Interviewer: The target is an archaeal acylphosphatase: MSQKKRLKAYVSGRVQGVFFRWETRKLSKELGLTGFVKNLRDGRVEVVAEGEKKKLEKLLRFLHKGPKHARVSDVDVSWNSYKDEYSSFKIAY

The starting binder is an antibody Fv, numbered sequentially along each chain: VH: QVQLVQSGAEVKKPGASVKVSCKASGYTFTDYYMNWMRQAPGQGLEWMGWISVGDGFATYADKFQGRVTFTLDTSISTAYMELSRLRSDDTAVYYCARSADDEEIEGAFDIWGQGTLVTVSS VL: DVVMTQSPLSLPVTLGQPASISCRSSQSVVSIYNLSSLHWYLQKPGQSPQLLIYEDSNRFSGVPDRFSGSGSGTDFTLKISRVEAEDVGVYYCMQQLSSTFTFGQGTKLEIK

Here is the predicted structure of the unmutated complex.
């Protein structure tokens, strides 16, 4: 029914130390997505997710808002083919 | 060994302030959140808020907003909770507890301090 | 304004028998942005609380396998398959809703 895709995003702003990774993982699991979320040393959050395009679009809308205490200034997004690379959604390090 | 060690018991009069310390050891202090709870005698646990040790951002439960302040001294791996305008119903054991910023415990409180009794009496 | 209701509040149990503690949240999860997890703690007499179960059903390191957590949404259960003397204390559930936390009232488990 829905085409499967791969989404990669870099989220900028006040996005670390505000439970961003927790909410991202929890939402992605509820949406049936696989992939990871990671804090980068430069202060950004990296997200890679695979699954139904409609579900990935819901995740992307969340990434533009972030958790309650986040202040998202930018989301740098790219779309790619589904690779079935991940078996779950994890916080990476 | 990972542990949180809190300051000793305090006796205060109504209207005063109290500042409880929580010293961390055995882990990278700045990688975690520090949560504060209290437990009145014979009562349950109550969450007061947290501070992100890495950047100093704090949030407080609505009940305590305006009376509580969380601060840090990262040079000595210590978190502080200050509660002002004390009332007799602020008599409680106050706890610090860290929460993980990683996947293993996902926000649960894995290490707790020993508790600090604060007694507010006239 | 989440309220976590534990049941029972007092739980006298015979050694070796099972025990079950219920935790119910007043918050219904209605949208994908209202995500929650449930954690369980034990406070033994005279001690600080200790983590038992995190994220609904995962046993924390060192917790015996006689402890199990289950449930989802608004209804959660902690079970002890065979109560031992060391299990005495007050059990708390705690709901995590993103960056905020709410404890239940506690369930005092005693050996009768």
């Amino acid at each position: 029914m829905s085409q499967k895709k791969r989404l990669k995003a870099y989220v900028s702003g006040r996005v670390q130390g505000v439970f961003f990774r927790w909410e991202t993982r929890k939402l992605s699991k509820e949406l049936g997505l696989t992939g990871f979320v990671k804090n980068l040393r430069d202060g950004r959050v990296e997200v890679v997710a695979e699954g139904e395009k409609k579900k990935l679009e819901k995740l992307l809308r969340f990434l533009h808002k972030g958790p309650k205490h986040a202040r998202v200034s930018d989301v740098d997004v790219s779309w790619n083919s589904y690779k079935d690379e991940y078996s779950s959604f994890k916080i990476a390090y | 060994q990972v542990q949180l060690v809190q300051s000793g018991a305090e006796v205060k009069k109504p209207g005063a302030s109290v500042k409880v310390s929580c010293k961390a050891s055995g882990y990278t202090f700045t990688d975690y959140y520090m949560n504060w709870m209290r437990q009145a005698p014979g009562q349950g646990l109550e969450w007061m808020g947290w501070i992100s040790v890495g950047d100093g951002f704090a949030t407080y439960a609505d009940k305590f907003q305006g009376r509580v302040t969380f601060t840090l001294d990262t040079s000595i791996s210590t978190a502080y909770m200050e509660l002002s305008r004390l009332r007799s119903d602020d008599t409680a054991v106050y706890y610090c507890a860290r929460s993980a910023d990683d996947e293993e415990i996902e926000g649960a409180f894995d290490i707790w301090g020993q508790g600090t009794l604060v007694t507010v009496s006239s | 304004d989440v309220v976590m209701t534990q049941s029972p509040l007092s739980l006298p149990v015979t050694l070796g028998q099972p025990a079950s503690i219920s935790c119910r949240s007043s918050q219904s999860v209605v949208s994908i942005y209202n995500l929650s997890s449930l954690h369980w703690y034990l406070q033994k007499p005279g001690q600080s609380p200790q983590l038992l179960i995190y994220e609904d059903s995962n046993r924390f390191s060192g917790v015996p396998d006689r402890f199990s957590g289950s449930g989802s949404g608004t209804d959660f259960t902690l079970k002890i398959s065979r109560v031992e003397a060391e299990d005495v204390g007050v059990y708390y559930c705690m709901q995590q809703l993103s960056s905020t936390f709410t404890f239940g009232q506690g369930t005092k488990l005693e050996i009768k």

Where do they meet?

Designer: Around target Phe19 and the helix carrying Arg21, Trp22, Arg25 and Lys26. The antibody's aromatic side chains surround Phe19, while its acidic ones meet the helix's positive charges. All structures and binding effects here come from computation rather than measurement.

Interviewer: What happens with heavy-chain Asp101Phe plus light-chain Ile32Phe, Tyr33Trp and Asp56Gln?

Designer: Asp101 forms a salt bridge with target Arg21, and Tyr33 rests against target Phe62; the others lack steady contacts. The variant is predicted to diminish binding. It has no reliable pose, so losing the salt bridge is only a possible cause.

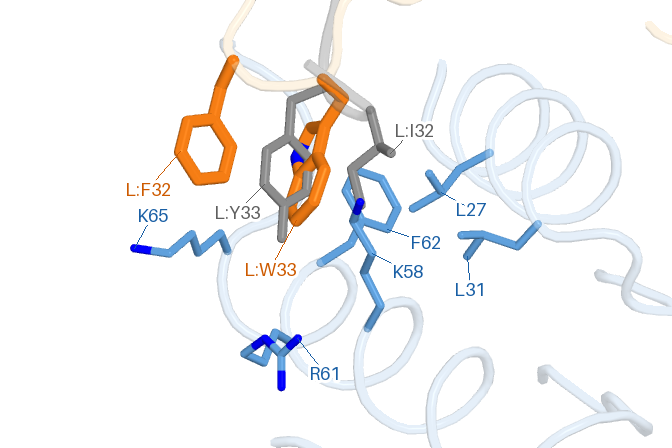
Light-chain Tyr33Trp and Ile32Phe, old side chains gray and new ones orange, with target residues including Leu27 and Phe62 in blue. The close-ups each come from a single predicted structure, whose polar contacts are dashed; the text goes by what most predictions agree on, which may be fewer bonds.

Interviewer: And heavy-chain Asp102Glu with light-chain Ile32Leu, Tyr33Phe and Leu35Trp?

Designer: Asp102 grazes target Ile91 and Tyr93, Ile32 has no steady partner, Tyr33 meets Phe62, and Leu35 lies against target Lys26, Leu27 and Glu30. These changes are predicted to diminish binding. The pose is uncertain, though tryptophan might crowd the helix.

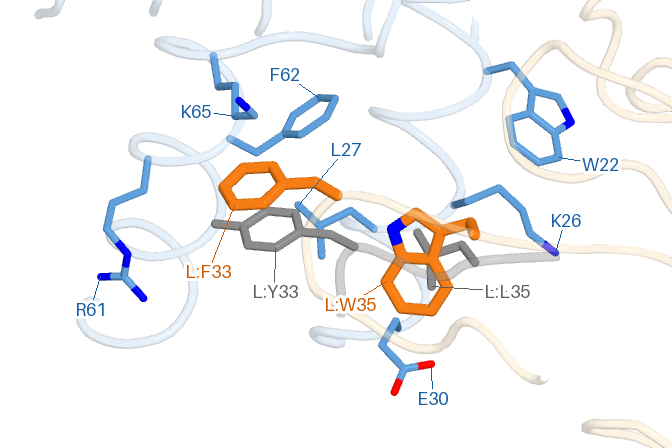
Light-chain Leu35Trp and Tyr33Phe with target Lys26, Leu27, Glu30 and Phe62.

Interviewer: What about light-chain Ser37Asp alone?

Designer: Ser37 hydrogen-bonds to target Lys26. Aspartate is predicted to diminish binding, despite complementing lysine's charge. No dependable pose emerges, but the spot may suit a small, neutral hydroxyl.

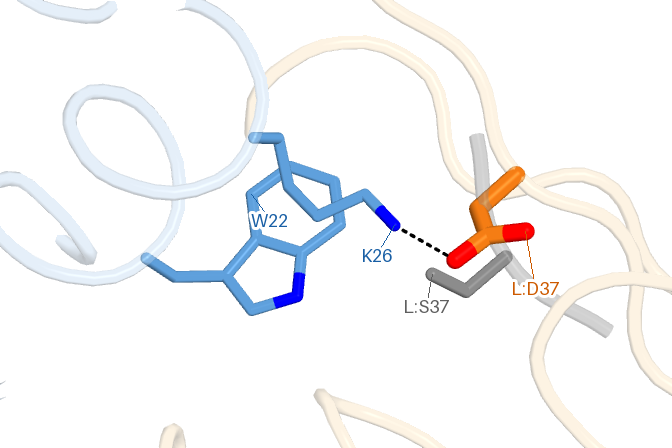
Light-chain Ser37Asp with target Trp22 and Lys26.

Interviewer: How do heavy-chain Gly54Asn and Ile105Asn fare?

Designer: Neither original residue touches the target steadily. The pair is predicted to boost binding and becomes the baseline. Asn54 brushes target Gln16, while Asn105 finds no steady partner. Light-chain Ser98 gains packing against target Trp22, but heavy-chain Glu103 loses its bonds to target Arg25 and Ile91. These contacts don't readily explain the gain.

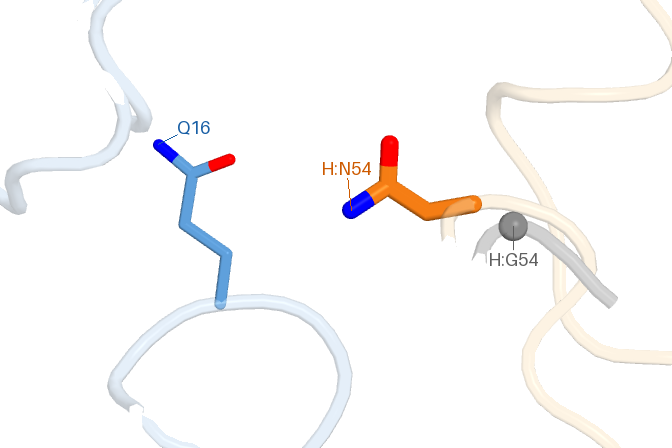
Heavy-chain Gly54Asn with target Gln16.

Interviewer: And next door, heavy-chain Asp55Ser?

Designer: Asp55 only skims target Gln16. Serine is predicted to boost binding, so it joins the baseline. It lightly touches target Gln16 and Gly17. With so little new contact, the benefit may come from having less bulk or charge beside this loop.

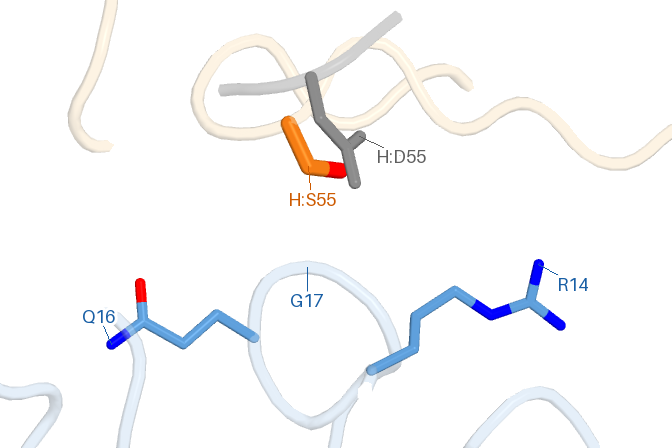
Heavy-chain Asp55Ser with target Arg14, Gln16 and Gly17.

Interviewer: Suppose heavy-chain Ser99Leu and Gly107Leu come with light-chain Glu55Ser and Ser98Arg?

Designer: Ser99 and Gly107 graze target Phe19 and Trp22, respectively. Glu55 forms a salt bridge with target Lys26, and Ser98 nestles against target Trp22 and Glu23, hydrogen-bonding to the latter. This variant is predicted to diminish binding sharply. Its placement is unresolved; enlarging three small residues may overfill the interface just as a charge pair is removed.

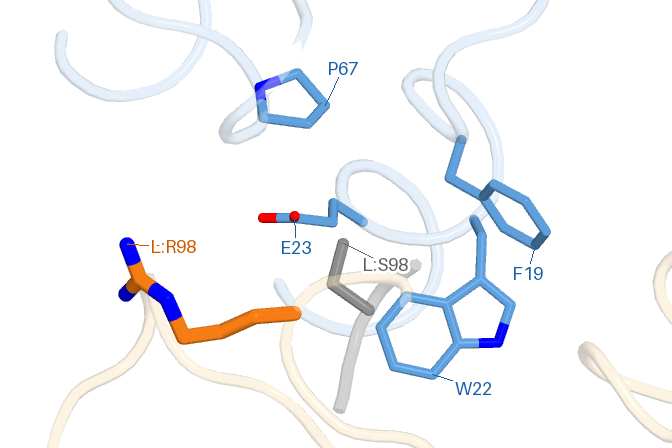
Light-chain Ser98Arg, overlaid on the baseline pose, with target Phe19, Trp22, Glu23 and Pro67.

Interviewer: What of heavy-chain Glu104Thr with light-chain Leu97Lys?

Designer: Neither position has a steady target contact. Predicted binding is essentially unchanged, and the baseline stays. Lys97 just reaches target Trp22, Thr104 holds no contact, and heavy-chain Tyr33 loses its hydrogen bond to the backbone of target Val18.

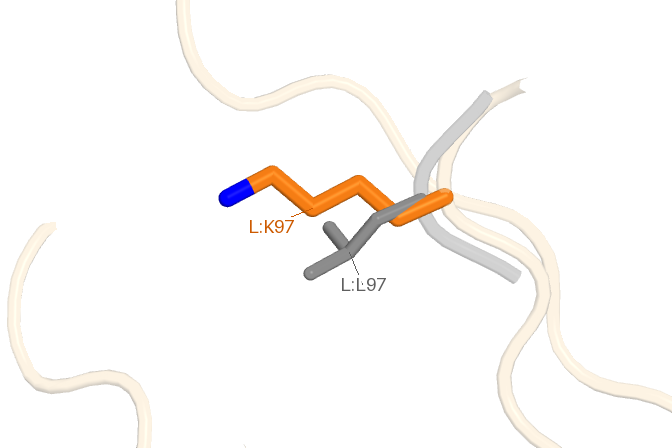
Light-chain Leu97Lys, with no target residue close enough to draw.

Interviewer: And light-chain Leu97Lys and Tyr33Ile with heavy-chain Tyr32His and Val53Ile?

Designer: In this baseline none of the four contacts the target steadily, even light-chain Tyr33. Together the changes are predicted to boost binding, and all are carried forward. Only Lys97 reaches the target, grazing Trp22. Elsewhere, heavy-chain Asp101 gains packing and a hydrogen bond with target Tyr93, and heavy-chain Glu103 bonds backbone to backbone with target Ile91, though heavy-chain Glu106 loses its salt bridge to target Arg25. The benefit may be indirect, through a resettling of CDR-H3, and no single change can take the credit.

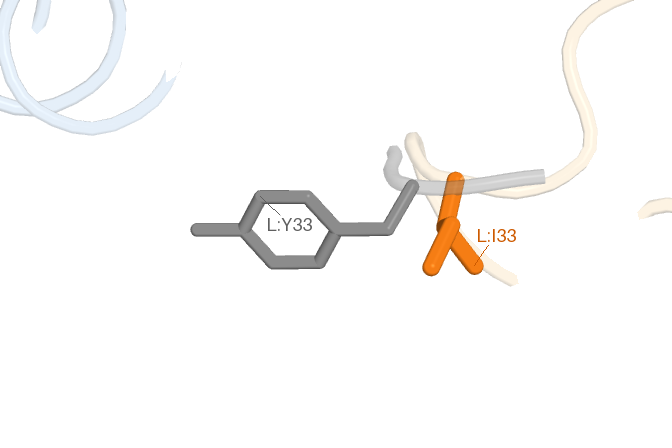
Light-chain Tyr33Ile, with no target residue near enough to show.

Interviewer: What do heavy-chain Ser52His and Glu106Tyr do?

Designer: Ser52 sits against target Gly17. Glu106 lies among target Phe19, Arg21, Trp22 and Ile91, with a salt bridge to Arg21 and a hydrogen bond to Trp22's backbone. Replacing both is predicted to diminish binding. His52 still meets Gly17, and Tyr106 keeps most of the packing but neither polar link. Heavy-chain Tyr33 also loses its hydrogen bonds to target Val18 and Phe19, and heavy-chain Asp101 loses one to Tyr93. Packing alone probably cannot replace that network.

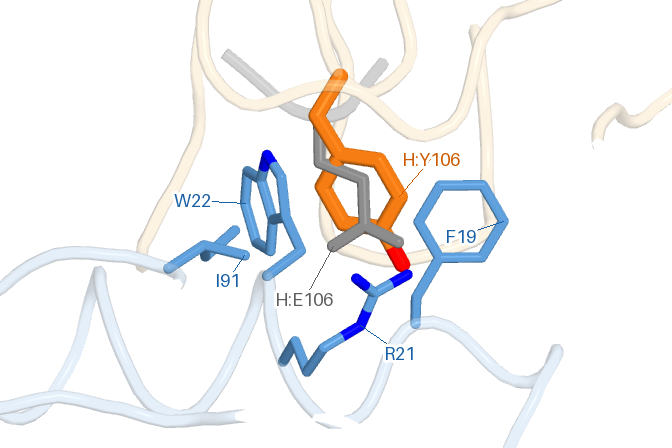
Heavy-chain Glu106Tyr with target Phe19, Arg21, Trp22 and Ile91.

Interviewer: How about light-chain Ile32Leu and Phe101Ala?

Designer: Ile32 now leans on target Leu27, and Phe101 on target Phe19. The pair is predicted to diminish binding greatly. There is no trustworthy pose. Removing a ring from beside Phe19 seems the likelier cause, but the changes aren't separated.

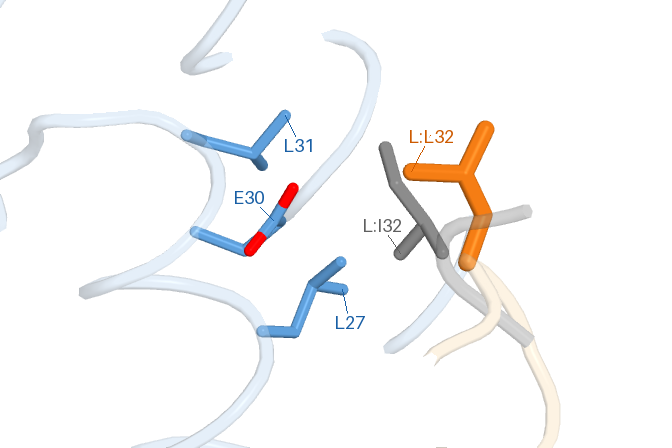
Light-chain Ile32Leu with target Leu27, Glu30 and Leu31.

Interviewer: And heavy-chain Glu104Asp with light-chain Leu35Met?

Designer: Glu104 now lies against target Arg25 and hydrogen-bonds to it through its own backbone. Leu35 covers target Lys26, Leu27 and Glu30. Conservative as they look, these changes are predicted to diminish binding steeply. Asp104 hardly reaches Arg25, and Met35 loses Glu30. Heavy-chain Glu103 loses its backbone bond to target Ile91, and heavy-chain Glu106 its packing against Arg21, although light-chain Glu55 gains a salt bridge to Arg25. Length and shape seem to matter even when chemical character is kept.

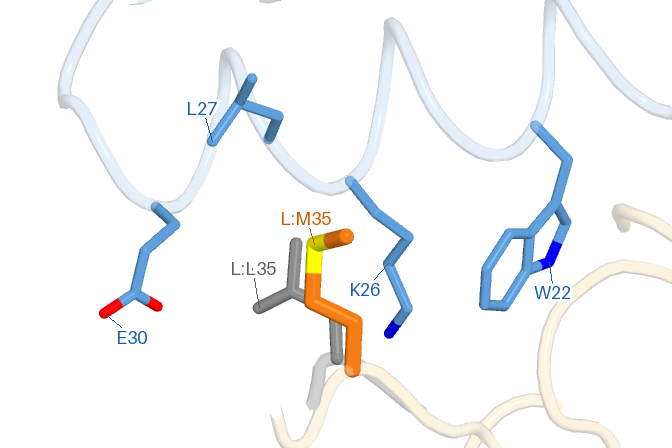
Light-chain Leu35Met with target Trp22, Lys26, Leu27 and Glu30.

Interviewer: What does light-chain Ser37Ala do?

Designer: Ser37 still hydrogen-bonds to target Lys26. Removing its hydroxyl is predicted to diminish binding. Alanine merely brushes target Trp22 and Lys26, and heavy-chain Glu104 loses its packing against target Arg25. Taken with the aspartate variant, this suggests a need for a small, uncharged hydrogen-bonding group.

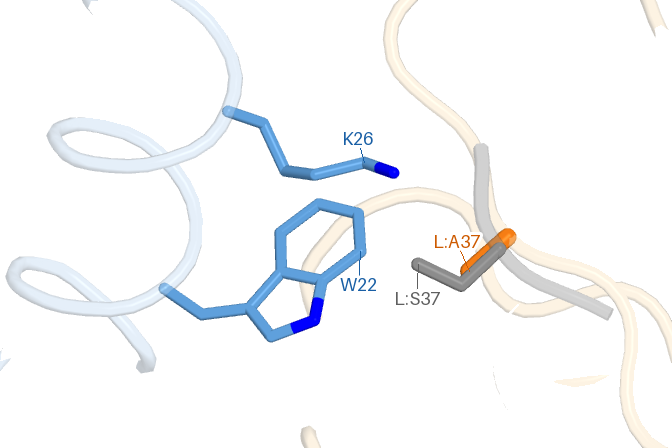
Light-chain Ser37Ala with target Trp22 and Lys26.

Interviewer: And the reversion, heavy-chain Asn54Gly?

Designer: Asn54 lightly touches target Gln16. Binding is predicted to stay about level, so the baseline keeps asparagine. Glycine gives up that contact, apparently at little cost. This hints that heavy-chain Ile105Asn mattered more in the earlier pair, though neighbouring residues have since changed.

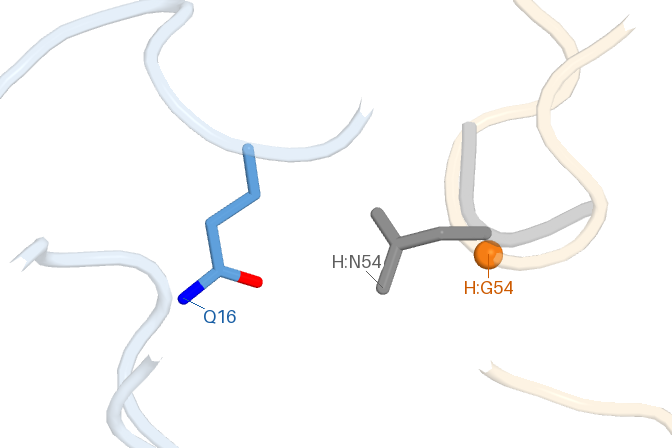
Heavy-chain Asn54Gly with target Gln16.

Interviewer: What follows from heavy-chain Phe57Arg and Asp101Phe?

Designer: Phe57 rests against target Arg14 and His69. Asp101 pairs with target Arg21 and both touches and hydrogen-bonds to target Tyr93. This combination is predicted to diminish binding severely. Arg57 loses His69 and puts a positive charge beside Arg14. Phe101 keeps the packing and backbone bond with Tyr93 but loses the side-chain hydrogen bond and salt bridge. Repulsion and lost charge pairing probably both contribute.

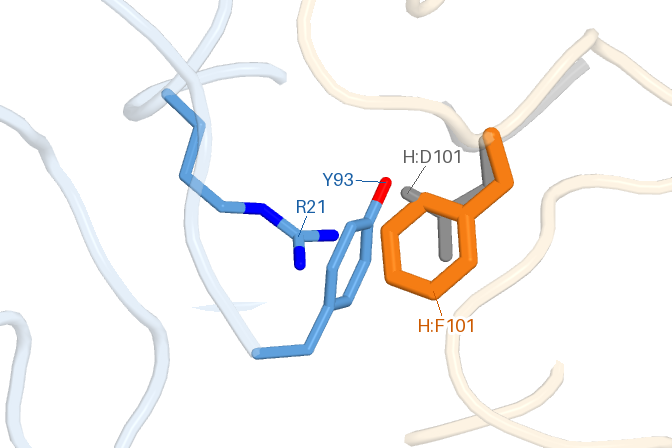
Heavy-chain Asp101Phe with target Arg21 and Tyr93.

Interviewer: And heavy-chain Asp102Asn and Gly107Tyr with light-chain Leu35Ile and Phe101Asn?

Designer: Asp102's backbone bonds to target Tyr93, and Leu35 lies along the target helix. Gly107 grazes target Phe19, while Phe101 presses against it. The variant is predicted to diminish binding by a wide margin. Without a reliable pose the cause is uncertain, but disturbing Phe19's surroundings at two positions is plausible.

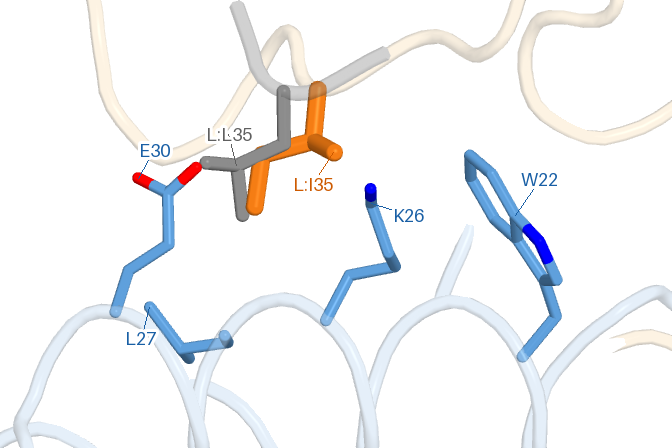
Light-chain Leu35Ile with target Trp22, Lys26, Leu27 and Glu30.

Interviewer: Which design comes out best overall?

Designer: The one carrying heavy-chain Tyr32His, Val53Ile, Gly54Asn, Asp55Ser and Ile105Asn, with light-chain Tyr33Ile and Leu97Lys. Together these are predicted to boost binding greatly over the start, with moderate confidence in the modelled interface. Its sequence is: VH: QVQLVQSGAEVKKPGASVKVSCKASGYTFTDHYMNWMRQAPGQGLEWMGWISINSGFATYADKFQGRVTFTLDTSISTAYMELSRLRSDDTAVYYCARSADDEENEGAFDIWGQGTLVTVSS VL: DVVMTQSPLSLPVTLGQPASISCRSSQSVVSIINLSSLHWYLQKPGQSPQLLIYEDSNRFSGVPDRFSGSGSGTDFTLKISRVEAEDVGVYYCMQQKSSTFTFGQGTKLEIK

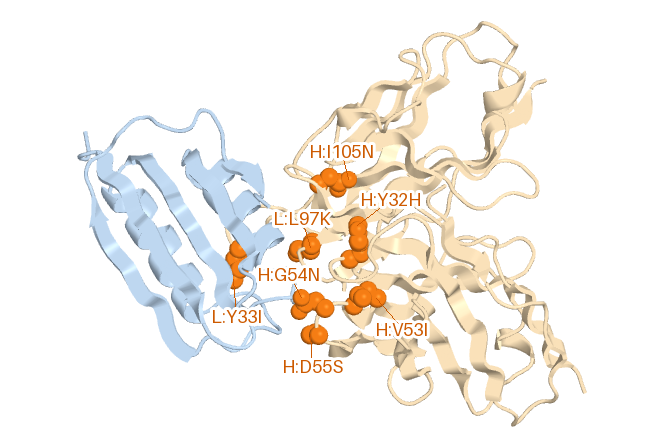
The whole final complex, target pale blue and binder pale orange, with side chains that differ from the start as orange spheres.

Interviewer: So what does this target want from a binder?

Designer: The predictions favor aromatic rings around target Phe19, supplied by heavy-chain Tyr33 and Trp50 and light-chain Phe101, with heavy-chain Phe57 against target Arg14 and His69. They also favor an acidic CDR-H3: heavy-chain Asp101 and Glu106 pair with target Arg21, Glu103 pairs with target Lys90, and Glu104 lies against target Arg25, while the loop's backbone bonds to target Ile91 and Tyr93. Around target Lys26, they favor light-chain Leu35 for shape, Ser37 for its hydroxyl and Glu55 for charge.

The predicted gains come from positions with little or no direct contact, most clearly a small, neutral serine at heavy-chain 55. The predictions argue against removing core rings or acids, placing positive charge beside target Arg14, or enlarging heavy-chain Ser99 and Gly107 or light-chain Ser98. Those warnings rest on combined changes, so each position's share remains uncertain.